# Fitting a nanobody to the PrrA surface

A phenylalanine on a loop is the landmark of this site on the transcriptional regulatory protein PrrA from Mycobacterium kansasii. The starting nanobody surrounds its ring with side chains from CDR2, CDR3 and the framework.

Target sequence: MVETGRRRASINGIEIQLTRREFDLLAVLAQHATEILSRARLLELVWGNSHFAADTRVVDAFIDSVRSKLDLVCGPRLLHTVPSAGFVLRVQQ

Starting nanobody: QVQLVETGGGLVQPGGSLRLSCAASGFIFDDADMGWARQVPGKGLEWVSYIADSHIILYQDSVKGRFTISRDNAKSTVYLQMNSLKPEDTAVYYCATRYYDPSIDSDRESWGQGTQVTVSS

Folding the sequences together gives this model.
Amino acid sequence: MVETGRRRASINGIEIQLTRREFDLLAVLAQHATEILSRARLLELVWGNSHFAADTRVVDAFIDSVRSKLDLVCGPRLLHTVPSAGFVLRVQQ
Amino acid sequence: QVQLVETGGGLVQPGGSLRLSCAASGFIFDDADMGWARQVPGKGLEWVSYIADSHIILYQDSVKGRFTISRDNAKSTVYLQMNSLKPEDTAVYYCATRYYDPSIDSDRESWGQGTQVTVSS
């Protein structure tokens, strides 16, 4: 369960320290849980088609940061890369 | 009132250095994404560097290794150190932000007026 707060999220009661943009990214993925979101879609949903944000590489940078923080708490079970398609938040045992 | 004010531009010879500063006010700076973009003469606007908090920093390939972005949250200021400047770096450099506006519970984007950097012999 991702709970809202400034730079604060928790998974099963374990707090994860996220920047605001990292939190926004995780929140979007959680709102679309089990749905594969493309890099372009994530850029639109999280960065709002901003002209100064980097291209889709910014999505990869933030995904890497968020996944690293999630994996420290619960292992590689939540944030998955779907090659050529994008990223998805789902539970995988 | 959101303001971004760039300073530090000027004329410099190839190989020289400049440091741009962007003083920000009117929004919650500590949470905001900050960045620099440039308008090259005869070309469109292109991003140069991006910083979210202190942990995620990105550079356009053409400036990587030469430019360094940093931020000082206590002074609400973002910096761009530009070393080994080349004539193709000549542009108007804009500071930009994506910040949270609590009055509409949403993010907004804002830009400075820009500062001219000219790299010429």

The landmark is target F52. The site also includes the hydrophobic target residues W47, V58 and F62, and a polar stretch from target T19 to E22. Residues belong to the binder unless marked as the target's, and numbering runs sequentially along each chain, without an antibody scheme.

Every structure and every effect on binding here is computed, not measured. Each trial modifies the reference, the best design so far, and its swaps carry forward only if they improve on it.

## Around the target's aromatic patch

In trial 1, Y50V is set against the reference, and its predicted binding is inferior. In CDR2, Y50 hydrogen-bonds to target W47 and lies against target F52, A53, V58 and F62. Valine reaches only target F52, suggesting that this position needs tyrosine's size, its hydroxyl or both.

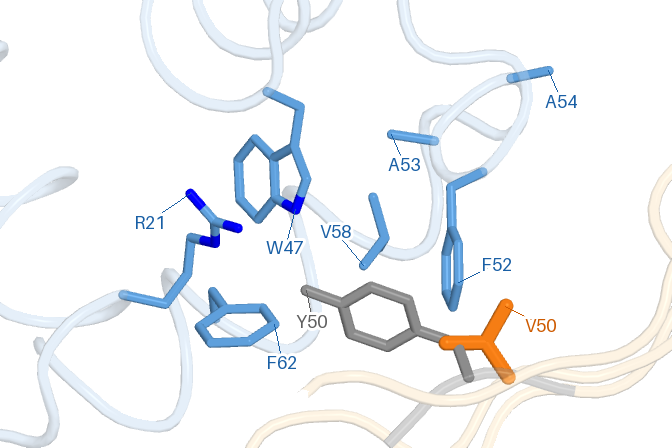
Y50V is shown with the old side chain in gray, the new one in orange, and target residues including W47, F52 and F62 in blue. These views use one predicted model apiece and draw its polar contacts as dashes; the discussion ignores those that don't recur across predictions.

Trial 2 assesses T97Y in CDR3, and the binder is predicted to underperform the reference. Both side chains merely graze target F52, while after the swap Y50 loses target A53 and R98 no longer rests against target W47. The ring may disturb its neighbors while adding nothing itself.

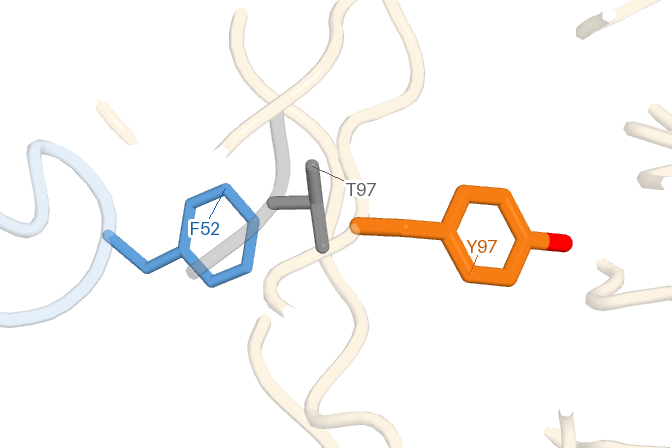
T97Y is shown near target F52.

Where L58F is made in trial 3, modelled affinity slips. This CDR2 leucine touches target V58, and phenylalanine extends to target R57 and A61 as well. The contacts do not explain the decline, a reminder that touching more surface need not help.

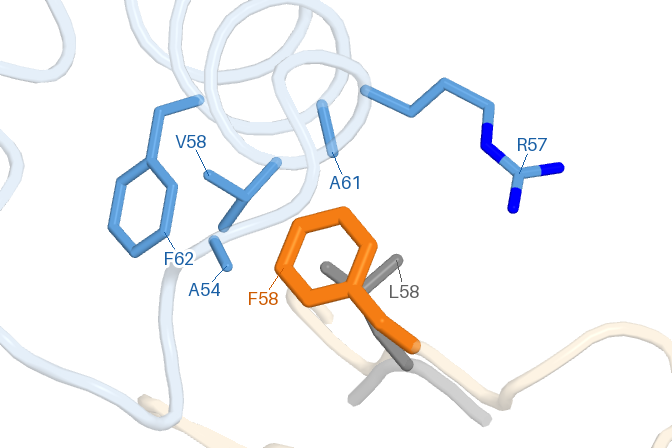
L58F is shown with target R57, V58 and A61.

The takeaway for R98L in trial 4 is that predicted binding improves. In CDR3, arginine hydrogen-bonds to the backbone of target W47 but puts a positive charge beside target R21. Leucine gives up that bond and keeps the contacts with target R21, W47 and F52, so relief from repulsion probably outweighs the loss. R98L joins the reference.

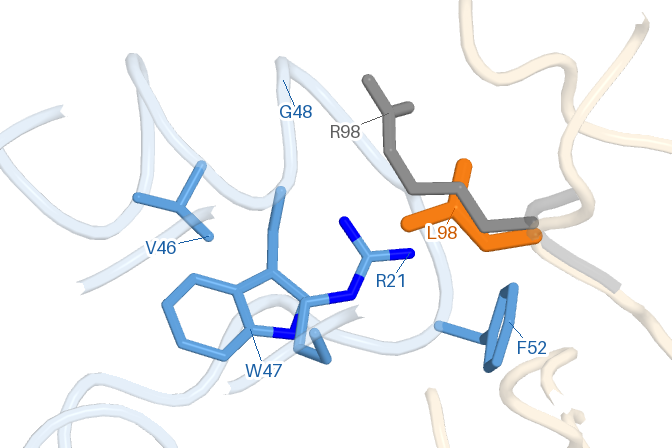
R98L is shown among target R21, W47 and F52.

## The polar stretch and its surroundings

Trial 5 compares S54N with the reference, and the computed outcome is positive for binding. Serine at this CDR2 position has no lasting contact. The longer asparagine meets target T19, E22 and F62 and hydrogen-bonds to the glutamate, a natural partner for an amide. Neighboring D53 also gains hydrogen bonds to target T19 and the backbone of target R20, suggesting a better-seated loop. S54N is kept.

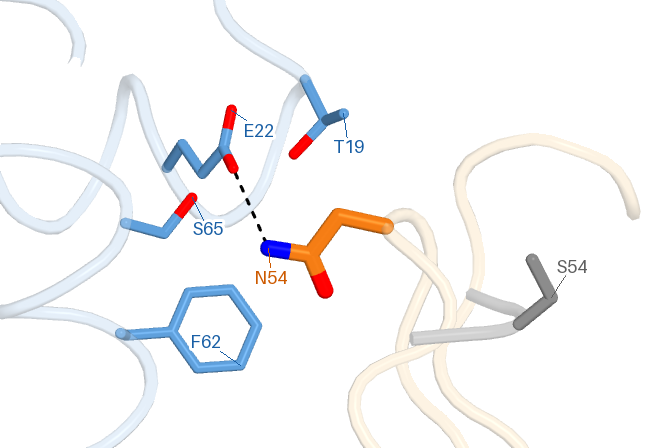
S54N is shown with target T19, E22, F62 and S65, with the old binder laid onto the new pose.

Relative to the reference, Y100L in trial 6 makes the predicted interaction neither stronger nor weaker. This CDR3 side chain moves from target R20 to target R7, and L98 picks up target S50. It looks like an even trade, and the reference keeps tyrosine.

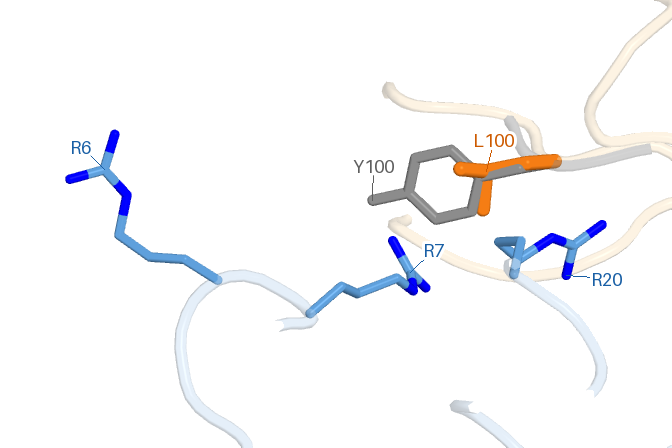
Y100L is shown with target R6, R7 and R20.

In trial 7, H55N is set against the reference, and its computed binding is indistinguishable. Neither side chain at this CDR2 position steadily engages the target, which fits the result. The reference is unchanged.

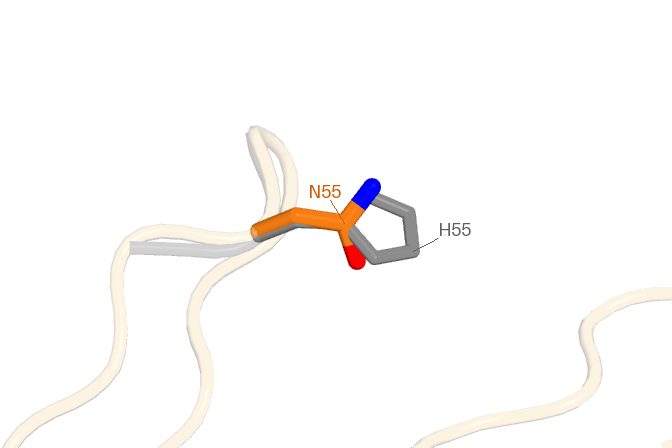
H55N is shown with no target residue near enough to draw.

## CDR3 and CDR1 beside the target's arginines

Trial 8 assesses L98G, and the modelled binder underperforms the reference. Glycine's backbone hydrogen-bonds to target R20, and D33 now touches target F52, but leucine's contacts with target R21, W47 and F52 vanish. The swap probably leaves a hydrophobic space unfilled.

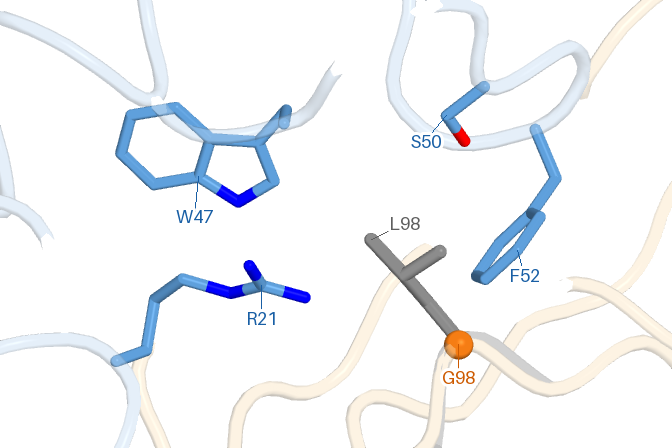
L98G is shown with target R21, W47, S50 and F52.

With L98Y in trial 9, expected affinity slips. Tyrosine retains leucine's partners and adds contacts, including hydrogen bonds to the backbone of target W47 and G48. However, target R20 loses its hydrogen bond with the D31 backbone and its salt bridge with D107. Accommodating the ring may pull these neighbors out of place.

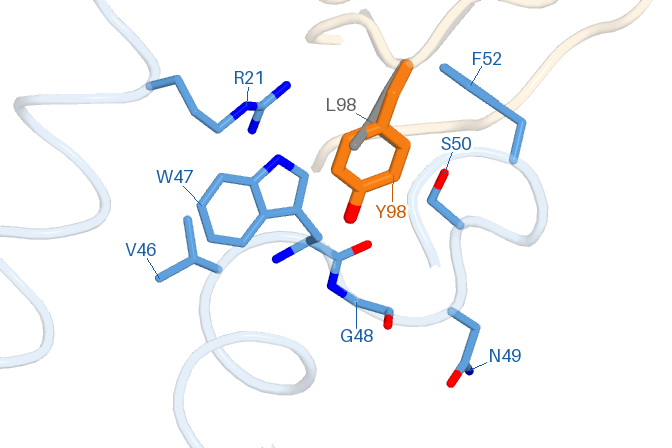
L98Y is shown with target R21, W47, G48, S50 and F52.

The takeaway for D31N in trial 10 is that predicted binding holds steady. This CDR1 residue stays against target R20 but loses its salt bridge and backbone hydrogen bond there. The charge appears dispensable, perhaps because water competes for it. Aspartate remains in the reference.

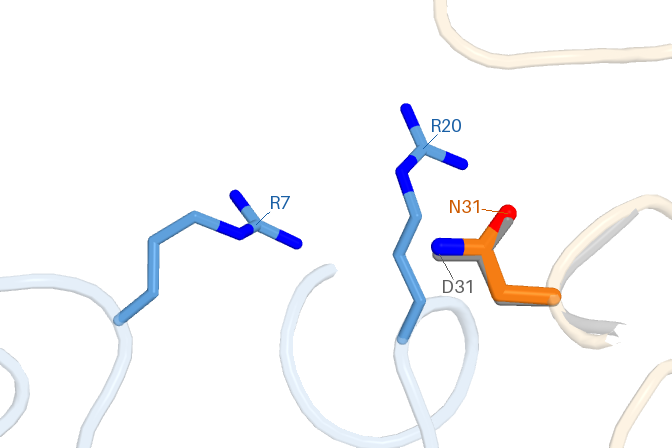
D31N is shown with target R7 and R20.

Trial 11 compares L98K with the reference, and the computed outcome is negative for binding. Lysine keeps target W47 and F52 and bonds to the tryptophan's backbone, but leaves target R21. Hydrogen bonds from the D31 backbone to target R20 and from D33 to target W47 also disappear. Taken together, the swaps at 98 suggest a preference for a medium-sized, nonpolar side chain.

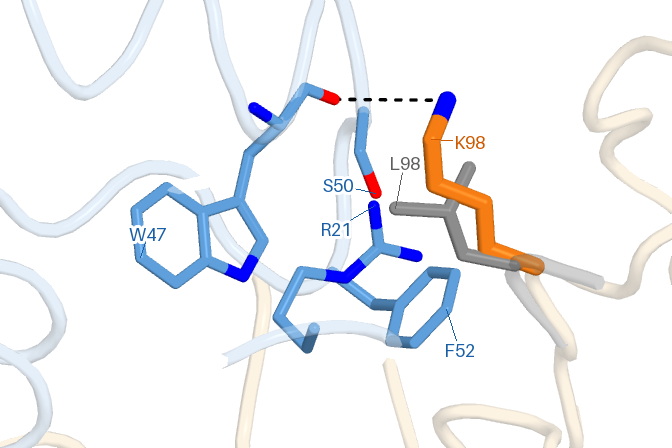
L98K is shown among target R21, W47 and F52.

## Across the CDR loops

Relative to the reference, A52G/H55N/Y100L in trial 12 makes the predicted interaction stronger. In CDR2, alanine rests on target F62 whereas glycine hardly reaches it, and position 55 remains out of contact. L100 keeps target R20 and adds target R7, while D33 gains target F52. H55N and Y100L are each neutral alone, so the gain may come from glycine's extra room and flexibility or from the combination. A52G is not tested alone. All three swaps carry forward.

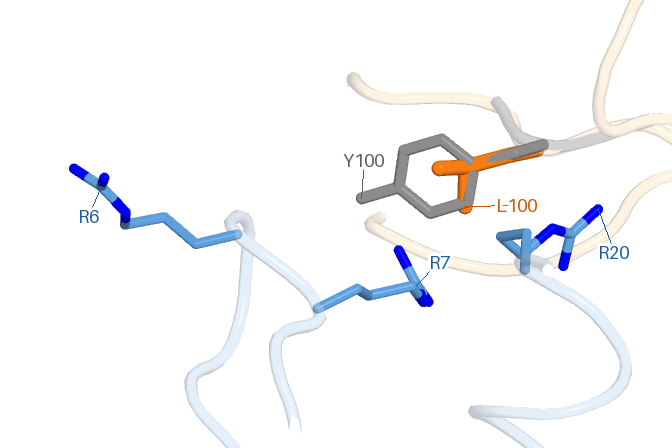
Y100L from this trial is shown with target R6, R7 and R20.

In trial 13, T97Y is set against this reference, and its predicted binding is far inferior. Tyrosine loses even threonine's faint contact with target F52. The D31 backbone bond to target R20 goes too, as do contacts of D33 with target F52 and Y50 with target A53. As in trial 2, the damage seems indirect.

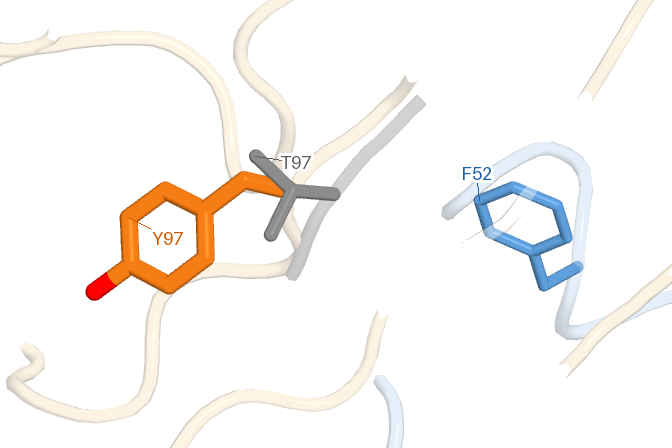
T97Y is shown with target F52.

Trial 14 assesses D33E/D53G/L100Y, and the binder is predicted to underperform the reference by a wide margin. In CDR1, E33 preserves aspartate's salt bridge to target R21 and hydrogen bond to target W47. G53 abandons the hydrogen bonds to target T19 and the backbone of target R20 and R21, and Y100 loses target R7. Y50 also loses its bond to target W47. Removing D53 is a plausible cause, since aspartate suits the exposed backbone at the start of a helix, but the trial does not isolate it.

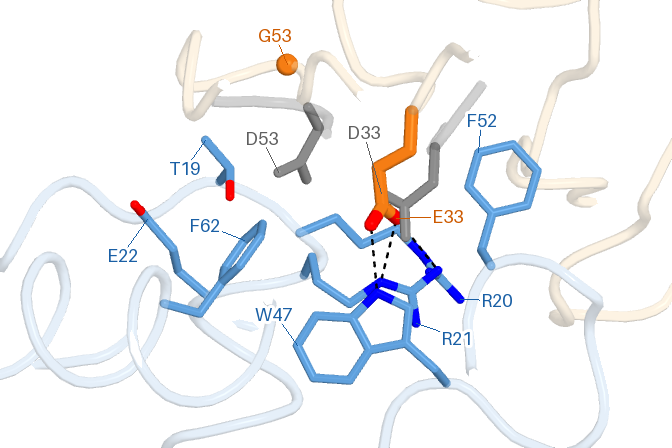
D33E and D53G are shown with target T19, R20, R21, W47 and F52.

Where Y50F/L98R/D107I is made in trial 15, modelled affinity falls steeply. F50 keeps the ring contacts but cannot hydrogen-bond to target W47. R98 gains bonds to the backbone of target V46 and W47, yet returns positive charge to an arginine-rich area. In CDR3, I107 forfeits aspartate's salt bridges to target R20 and R21. Poorer charge matching probably contributes, though each swap's share is unknown.

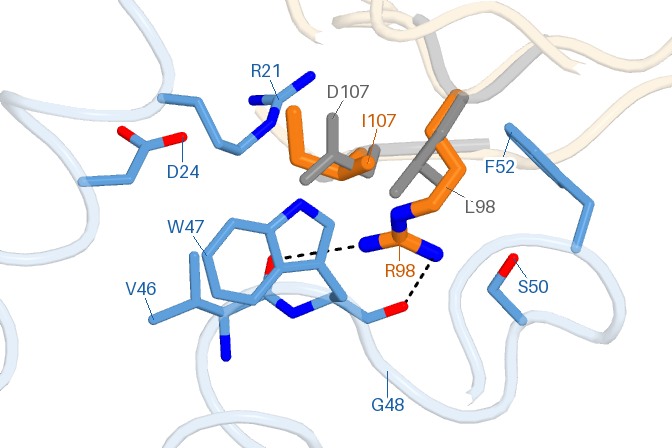
L98R and D107I are shown with target R21, D24, V46, W47 and F52.

The takeaway for N54S/L98K/L100F in trial 16 is that predicted binding deteriorates greatly. Serine loses the hydrogen bond to target E22 and the contact with target F62, lysine lets go of target R21 and S50, and phenylalanine misses target R7. S54 and K98 each fare worse than the residues they replace in earlier single swaps, so both likely contribute.

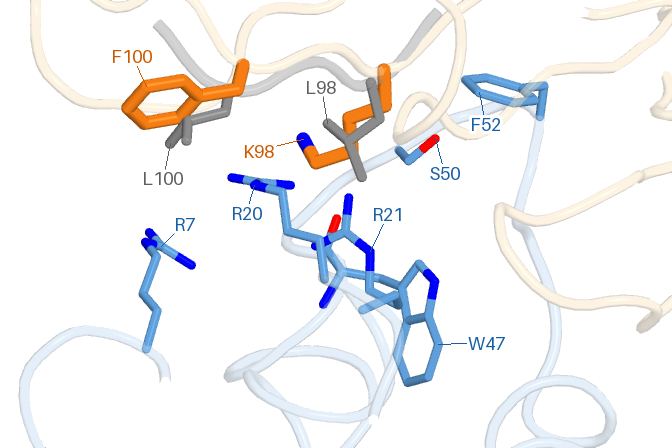
L98K and L100F are shown with target R7, R20, R21, W47 and F52.

Trial 17 compares L100Y with the reference, and the computed outcome is flat for binding. Tyrosine keeps target R20 and drops target R7, while framework W111 gains target F52. Leucine stays, but this position alone seems unlikely to explain either trial 12 or trial 14.

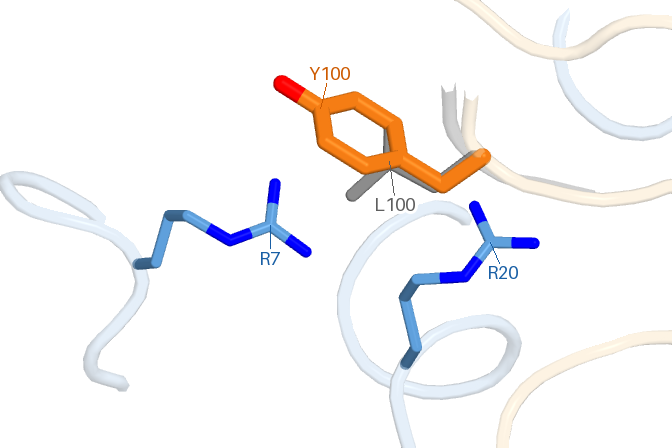
L100Y is shown with target R7 and R20.

Relative to the reference, Y50F/N54M/D105W in trial 18 makes the predicted interaction much weaker. F50 loses the hydrogen bond to target W47, and M54 disengages from target E22 and F62. In CDR3, W105 trades a salt bridge with target R7 for contact with target R6. D53 also parts from target T19. Hydrophobic side chains seem poor substitutes for this set of polar links, although no single swap can be blamed.

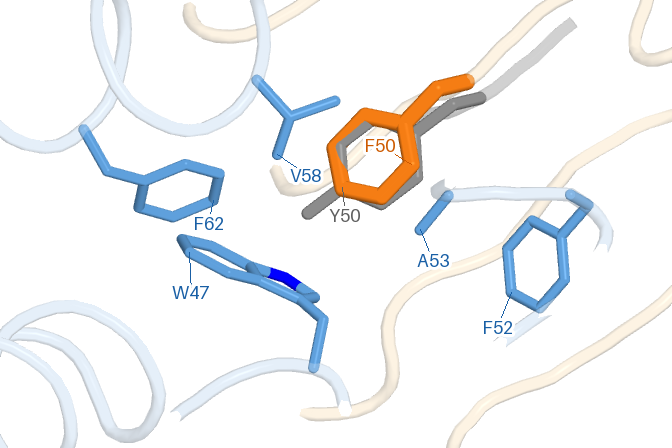
Y50F is shown with target W47, F52, A53, V58 and F62.

## The whole interface

The best design is the one from trial 12, carrying A52G/S54N/H55N/R98L/Y100L relative to the start. Its predicted binding is far better than the starting nanobody's, and its interface is modelled with confidence.

Final nanobody: QVQLVETGGGLVQPGGSLRLSCAASGFIFDDADMGWARQVPGKGLEWVSYIGDNNIILYQDSVKGRFTISRDNAKSTVYLQMNSLKPEDTAVYYCATLYLDPSIDSDRESWGQGTQVTVSS

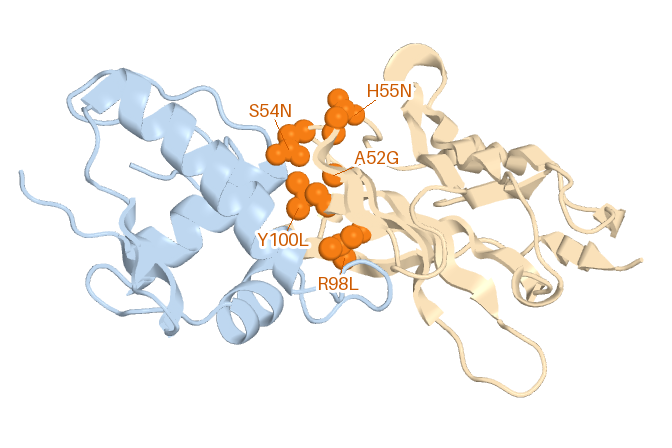
The final complex is shown with the target in pale blue, the binder in pale orange, and side chains that differ from the start as orange spheres.

Against target W47 and F52, the predictions favor tyrosine at binder position 50 and a medium-sized, nonpolar leucine at 98. Beside target E22, they favor a hydrogen-bonding asparagine at 54. They also support keeping D53 at the helix start and D105 and D107 opposite the target's arginines, though that evidence, like the case for G52, comes only from combined swaps. Positions 31, 55 and 100 tolerate the single swaps tried.

The predictions disfavor valine at 50, phenylalanine at 58, tyrosine at 97, and positive charge, glycine or a bulky ring at 98. Overall, they point to a binder that covers the aromatic patch without crowding it and preserves the polar links around it.